# Mutating a nanobody against a Sel1 repeat protein

The target was a Sel1 repeat protein from Piscirickettsiaceae.

Target sequence: MLALPLQTRASSLQAGVDAFADKDYAQAFKIFKHRSLQGDAIAQFGLAKMYRQGLGMPTDFSKALKWYQKAAQQNYAVAMSHLGEMYEQGLGVQANTETARNWYRMACSNRCSDGCRHLKRLDQTIGH

Starting nanobody, numbered sequentially along the chain: EVQLVESGGGLVQAGGSLRLSCVASGITVIIQYMAWYRQPPGNERDWVATIAGPNLEYADSVKGRFTVSRDNAKNTLYLQMNSLEPEDTATYYCWDFGTDIWGQGTLVTVSS

The predicted pose of the binder on its target:
């Protein structure tokens, strides 16, 4: 049985990221969706960003949460910080500062400086 | 806040070399998906190279001549450019996918 090589290599992900950088969101979505279904954490993060910000499509916080969570489950720390923001602001979920803090703490523990910054900010606003 | 600051650009003769630096703050370069782009005068911005964890990728036009690396202790991304050609003349930017933040750019001019 002869199978053609799949174009799911790093260059295929790079094509999606390059499309995103050029604001070609139709192409970015196509590539990120395909790679996300194959478990690529960076593509899952990119797809979640597009749903959260309405890039090339209407905003969909529910789908953004889903894809951020899949990337975070693969220890992509940047996605953990974004989940923290969504829980803090109540985007697609009921706002929950404690859940947000926990996501920021996990991001910070995984060397995401953005998560550390958010955690510090929250801790400074709670000191009553 | 996240900032990316490029440096190391300048005027160089064809066949020469330059090393560009991108100093990051507010992100940790080892965990980020980061790239170098360039914009030739009067033209659109083109992808040059990417570093994502252990993975490196290069545009065909620069393979074998350009090398991306990082110094995690200095939180800095580098672009080593060898065998420079006049067509490499551009403003070079570093970019972080996670934050969608661009540096201010550093101009490289390659004279023939």
């Amino acid at each position: 049985m002869l199978a053609l090589p799949l174009q799911t290599r790093a260059s295929s992900l790079q094509a999606g990221v390059d499309a995103f950088a050029d604001k070609d969101y139709a192409q970015a979505f196509k590539i990120f969706k395909h790679r996300s279904l194959q478990g690529d954490a960076i593509a899952q993060f990119g797809l979640a960003k597009m749903y959260r910000q309405g890039l090339g499509m209407p905003t969909d916080f529910s789908k953004a949460l889903k894809w951020y969570q899949k990337a975070a489950q693969q220890n992509y720390a940047v996605a953990m910080s974004h989940l923290g923001e969504m829980y803090e602001q109540g985007l697609g979920v009921q706002a929950n500062t404690e859940t947000a803090r926990n996501w920021y703490r996990m991001a910070c523990s995984n060397r995401c400086s953005d998560g550390c910054r958010h955690l510090k900010r929250l801790d400074q606003t709670i000191g009553h | 806040e996240v900032q990316l600051v490029e440096s190391g650009g300048g005027l160089v003769q064809a066949g020469g070399s330059l090393r560009l630096s991108c100093v990051a703050s507010g992100i940790t370069v080892i965990i980020q998906y980061m790239a170098w782009y360039r914009q030739p005068p009067g033209n659109e911005r083109d992808w040059v190279a990417t570093i994502a964890g252990p993975n490196l990728e290069y545009a065909d036009s620069v393979k074998g001549r350009f090398t991306v690396s990082r110094d995690n202790a200095k939180n800095t991304l580098y672009l080593q450019m060898n065998s420079l050609e006049p067509e490499d003349t551009a403003t070079y930017y570093c970019w972080d996918f996670g934050t969608d933040i661009w540096g201010q750019g550093t101009l490289v001019t390659v004279s023939s």

Every structure described here, like every gain, loss or lack of change in binding, was computed rather than measured.

## 1. E57N and D100M

In the starting nanobody, which served as the initial reference, E57 in CDR2 rested against target A10, while D100 in CDR3 grazed target F20 and K49. Predicted binding was sharply reduced. The mutant could not be placed reliably on the target, and the sparse original contacts did not explain the loss.

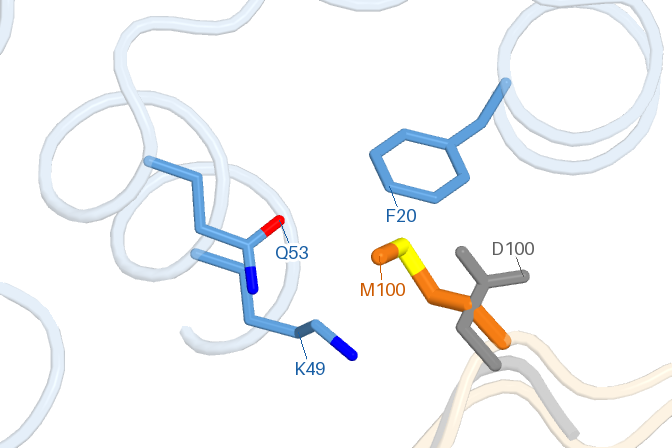
D100M near target F20, K49 and Q53, with the old side chain in gray, the new one in orange and target residues in blue. Each close-up shows one of several predicted models, with close polar atoms joined by dashes; the discussion ignores those that don't recur across predictions.

## 2. I30E and G98L

I30 in CDR1 lightly brushed target R111, and the backbone of G98 in CDR3 hydrogen-bonded to target K49. The pair reduced predicted binding.

E30 formed a salt bridge with R111, and L98 lay against target F45, Y76 and V78. However, the K49 bond disappeared, as did the contact of binder I31 with R111. Making room for leucine may have displaced the loops.

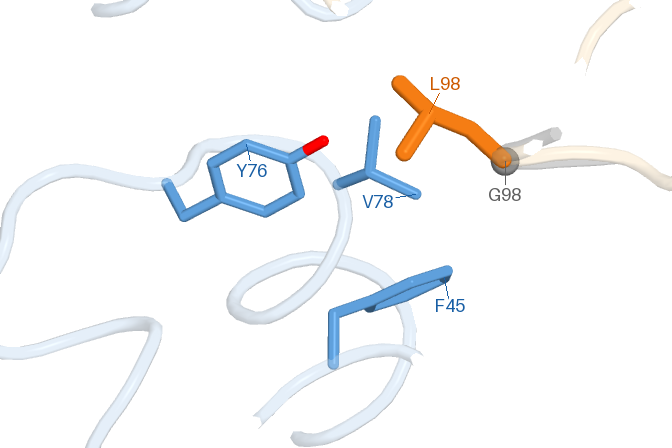
G98L beside target F45, Y76 and V78.

## 3. F97I and G98Q

F97 in CDR3 sat in a pocket formed by target V17, F20, F32, I42 and G46, while its neighbor G98 bonded to target K49. This mutant had greatly reduced predicted binding and no dependable bound model. A short, branched isoleucine probably filled the pocket poorly, although glutamine could also have been responsible.

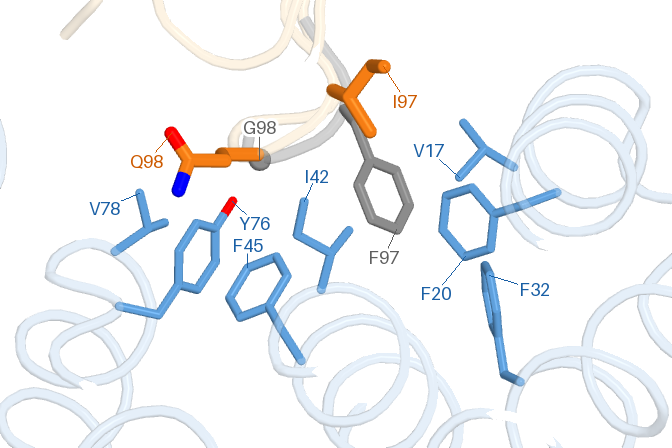
F97I and G98Q overlaid on the reference pose, among target V17, F20, F32, I42, F45, Y76 and V78.

## 4. G98Q and D100N

Both CDR3 residues lay by target K49: G98 bonded to it, and D100 skimmed it and target F20. Predicted binding was strongly reduced.

Q98 kept the backbone bond and reached target Y76 and V78, while N100 leaned on F20. In CDR1, however, T28 lost its hydrogen bonds to target R111 and S113, and I31 lost contact with R111. As with leucine, a long side chain at 98 seemed to gain local contacts at the expense of CDR1.

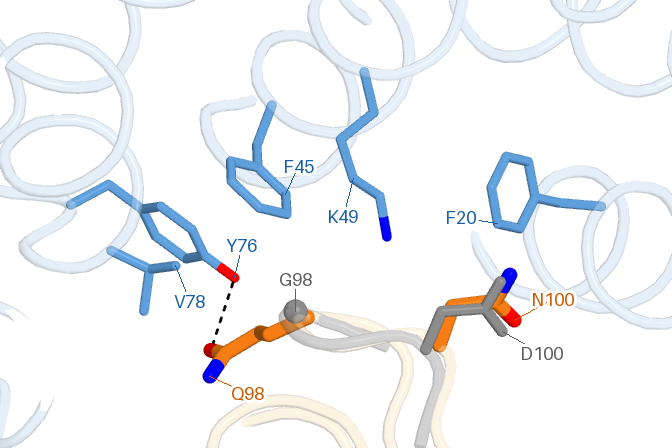
G98Q and D100N with target F20, F45, K49, Y76 and V78.

## 5. F97L and G98A

Binder F97 occupied the target's hydrophobic pocket, and G98 supplied the backbone bond to target K49. A large reduction in predicted binding followed, with no trustworthy placement of the nanobody. Leucine, like isoleucine, is hydrophobic but lacks a flat ring, so the pocket may have needed an aromatic shape. Alanine's effect could not be separated.

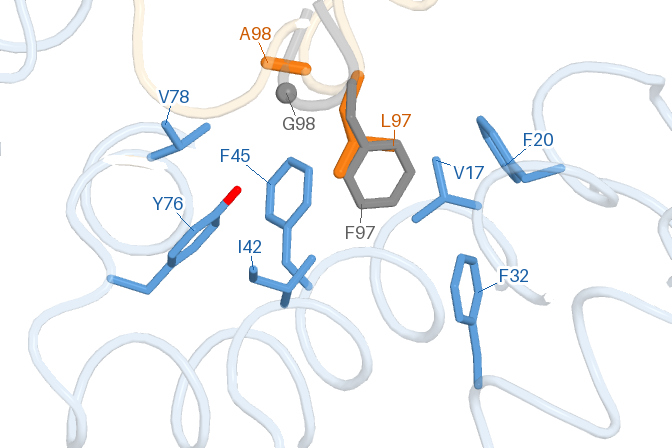
F97L and G98A amid target V17, F20, F32, I42, F45, Y76 and V78.

## 6. I31N and W95I

I31 in CDR1 contacted target loop residues R111 and C112, and W95 in CDR3 covered target V17, F20 and A21 on a helix. Predicted binding was severely reduced, and the mutant's position was uncertain. One mutation added polarity and the other removed a broad ring, so either could have weakened nonpolar packing.

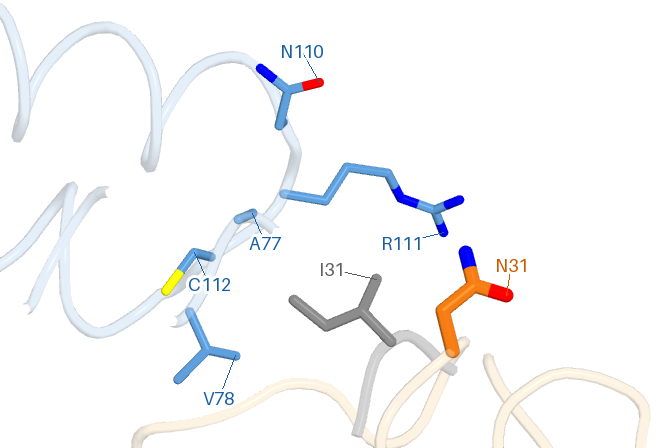
I31N overlaid on the reference pose, near target A77, V78, N110, R111 and C112.

## 7. Y33F and E57Y

Y33 in CDR1 touched target L13, V17 and I42 and hydrogen-bonded to Q14. E57 in CDR2 met target A10. Together the mutations greatly reduced predicted binding, and no convincing complex emerged. Possible causes included the missing hydroxyl at 33 and the loss of E57, which mutant 1 had also replaced.

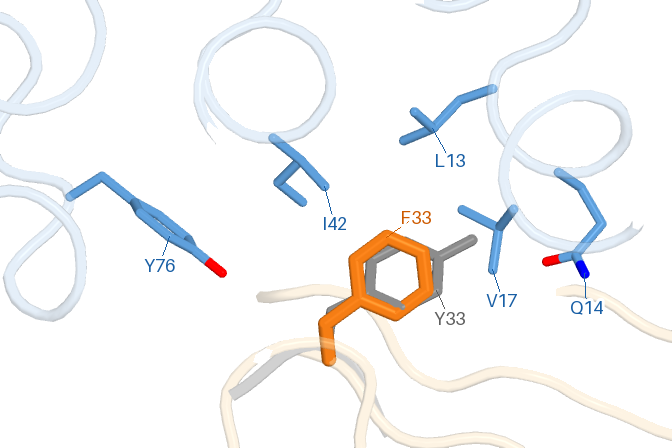
Y33F alongside target L13, Q14, V17, I42 and Y76.

## 8. I31V and F97Y

Binder I31 lay against target R111 and C112, and binder F97 filled the pocket. Predicted binding improved, and this mutant became the reference.

V31 retained both contacts. Y97 kept the ring's packing, added target F45, and hydrogen-bonded to the backbone of target I42 and G46, while its own backbone bonded to K49. These gains may have outweighed a lost bond between binder T28 and the R111 backbone, though neither mutation was tested alone.

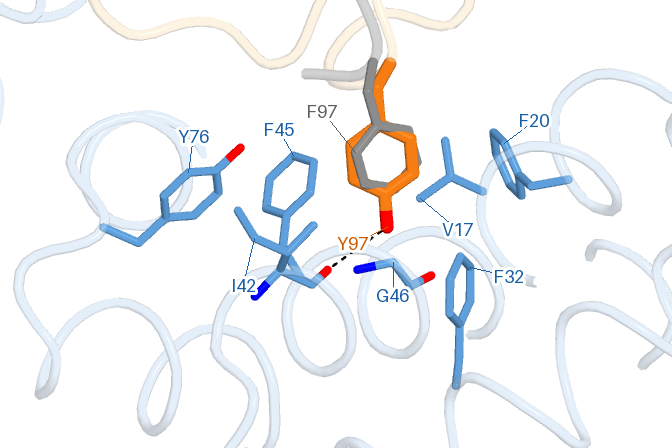
F97Y surrounded by target V17, F20, F32, I42, F45, G46 and Y76.

## 9. Y33I and T50S

Y33 and the CDR2 residue T50 both hydrogen-bonded to target Q14, with Y33 also touching target V17 and I42. The result was much reduced predicted binding.

S50 preserved its bond, but I33 gave up Q14 and V17, contacting target I42 and Y76. Losing the tyrosine was the likelier cause. Gains elsewhere, including binder W47 against target D18, apparently did not compensate.

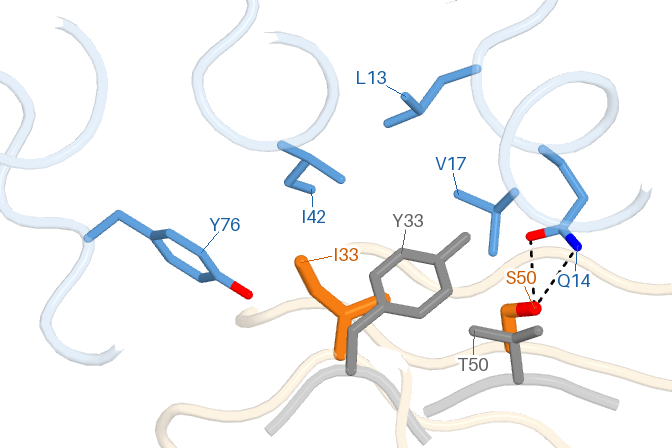
Y33I and T50S with target L13, Q14, V17, I42 and Y76.

## 10. I30E and G98A

Binder I30 only just reached target R111, and binder G98 bonded through its backbone to target K49. This combination improved predicted binding, and both mutations entered the reference.

E30 formed a salt bridge with R111, while A98 touched target F45 and kept the K49 bond. Mutant 2 had made the same salt bridge with leucine at 98. Although the backgrounds differed, the contrast suggested that a methyl group fitted where a larger side chain disturbed the interface.

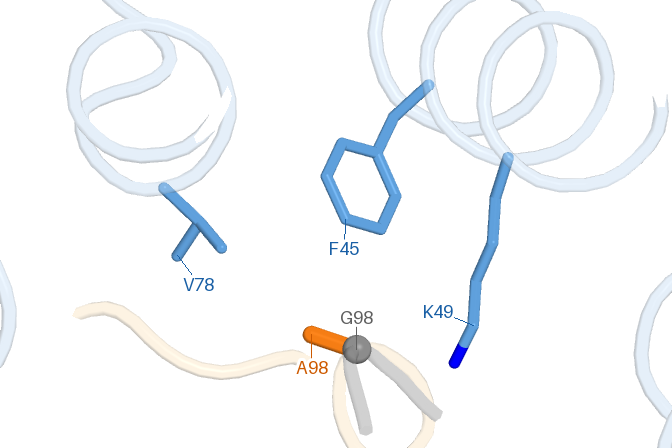
G98A next to target F45, K49 and V78.

## 11. T50V and Y97R

Binder T50 hydrogen-bonded to target Q14, and Y97 sat in the pocket, bonded to the target backbone. Predicted binding was heavily reduced, leaving no reliable model of the complex. Arginine's charge was probably ill suited to the nonpolar pocket, and valine lacked threonine's hydroxyl.

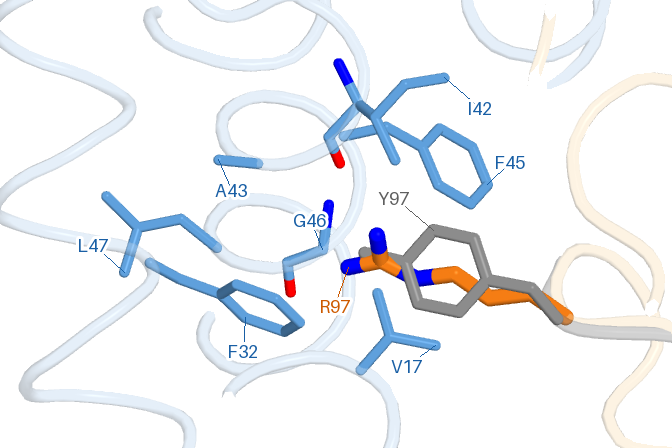
Y97R overlaid on the reference pose, among target V17, F32, I42, A43, F45, G46 and L47.

## 12. G26E and I27L

In CDR1, the G26 backbone bonded to target R117, and I27 made marginal contact with target S113. Predicted binding was essentially unchanged, so neither mutation was kept.

E26 added a salt bridge to R117, and L27 remained peripheral. At an exposed edge, competition from water may have left the new charge pair worth little.

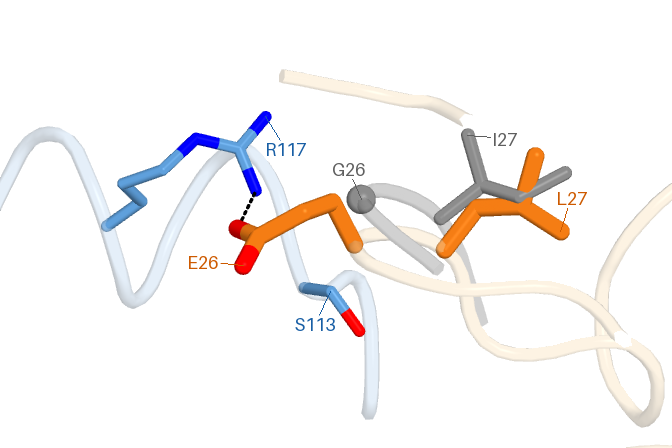
G26E and I27L near target S113 and R117.

## 13. W95Y and T99D

In CDR3, W95 spanned target V17, F20 and A21, while T99 scarcely met target K49. The mutant showed reduced predicted binding.

The smaller Y95 retained only A21, and D99 came close to target D114. Lost packing and repulsion between the negative charges were both plausible costs.

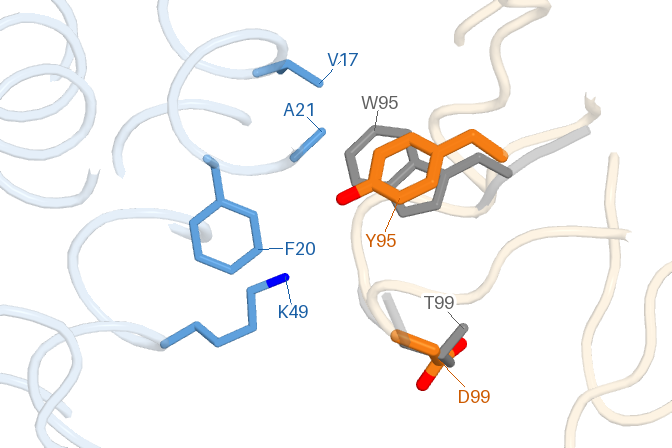
W95Y and T99D beside target V17, F20, A21 and K49.

## 14. T50N and Y97F

Binder T50 bonded to target Q14, and Y97 bonded to the backbone of target I42 and G46 within the pocket. Predicted binding was improved, making this the new reference.

F97 filled the pocket without those bonds, and N50 hardly reached Q14. Binder V31 gained contact with target C112, but Y33 and T28 lost bonds to target Q14 and S113, respectively. The contacts did not readily explain the improvement.

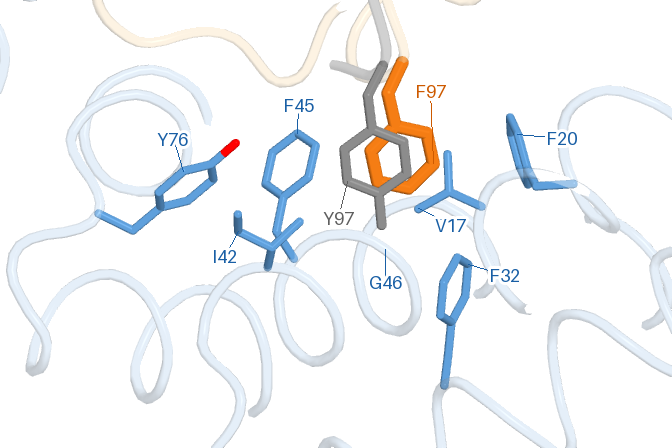
Y97F among target V17, F20, F32, I42, F45, G46 and Y76.

## 15. Y33F and N50T

Binder Y33 rested on target L13, V17 and I42, while N50 lay at the fringe of target Q14. These mutations reduced predicted binding.

F33 kept the same packing and T50 regained the Q14 bond, so the contacts offered no clear cause. The result fitted a preference for tyrosine at 33, asparagine at 50, or both.

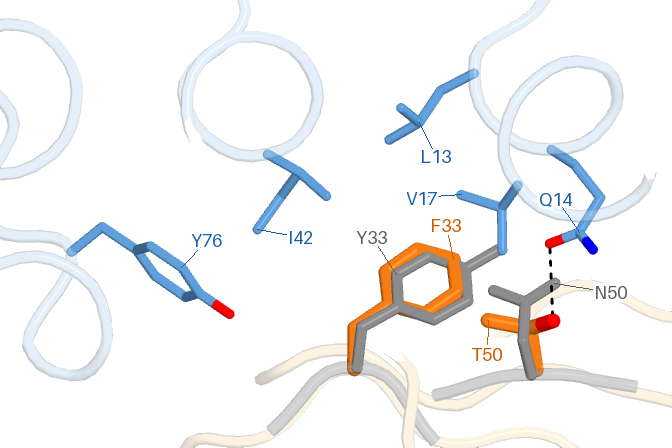
Y33F and N50T with target L13, Q14, V17, I42 and Y76.

## 16. V31W and F97Y

Binder V31 touched target R111 and C112, and F97 occupied the pocket. Predicted binding was reduced.

Y97 recovered its bonds to the target backbone, but W31 lost C112, and binder T28 lost its bond to the backbone of target S113. Since tyrosine had been accommodated in mutant 8, the bulky tryptophan was the stronger suspect, though mutant 14 left open a preference for F97.

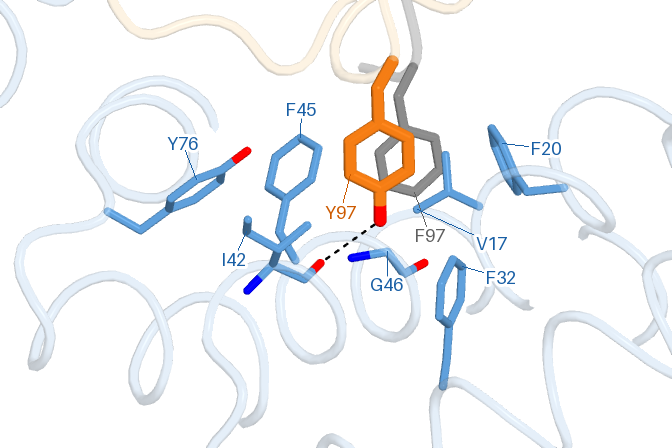
F97Y with target V17, F20, F32, I42, F45, G46 and Y76.

## What the predictions favored

Mutant 14 was the best design overall, with greatly improved predicted binding over the start and a confidently modelled interface. It carried I30E, I31V, T50N and G98A, with position 97 back at phenylalanine.

Final sequence: EVQLVESGGGLVQAGGSLRLSCVASGITVEVQYMAWYRQPPGNERDWVANIAGPNLEYADSVKGRFTVSRDNAKNTLYLQMNSLEPEDTATYYCWDFATDIWGQGTLVTVSS

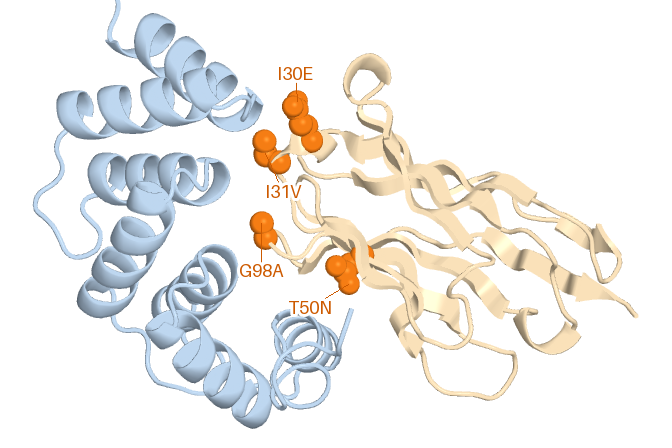
The final complex, with the target in pale blue, the binder in pale orange and side chains that differ from the start as orange spheres.

The predictions favored an aromatic core against the target's helices: F97 in the pocket, W95 across V17, F20 and A21, and Y33 on L13, V17 and I42. Tyrosine was also accommodated at 97. Next to it, a small A98 reached target F45 while preserving the backbone bond to K49.

In CDR1, the favored arrangement paired an acidic E30 with target R111, set a compact, nonpolar V31 against R111 and C112, and let T28 hydrogen-bond to S113. N50 in CDR2 had no clear contact role. The unmutated framework also took part, with Y37 bonded to target D18, W47 against Q14, W102 against A21 and D60 paired with R9.

Because mutations came in pairs, individual liabilities remained inferences. The predictions argued against aliphatic or charged residues at 97, long side chains at 98, smaller ones at 95, bulky or polar ones at 31, an acid at 99, and replacing Y33, E57 or D100. Extra hydrogen bonds and salt bridges did not reliably improve predicted binding, and every improved mutant kept the aromatic core and a small residue at 98.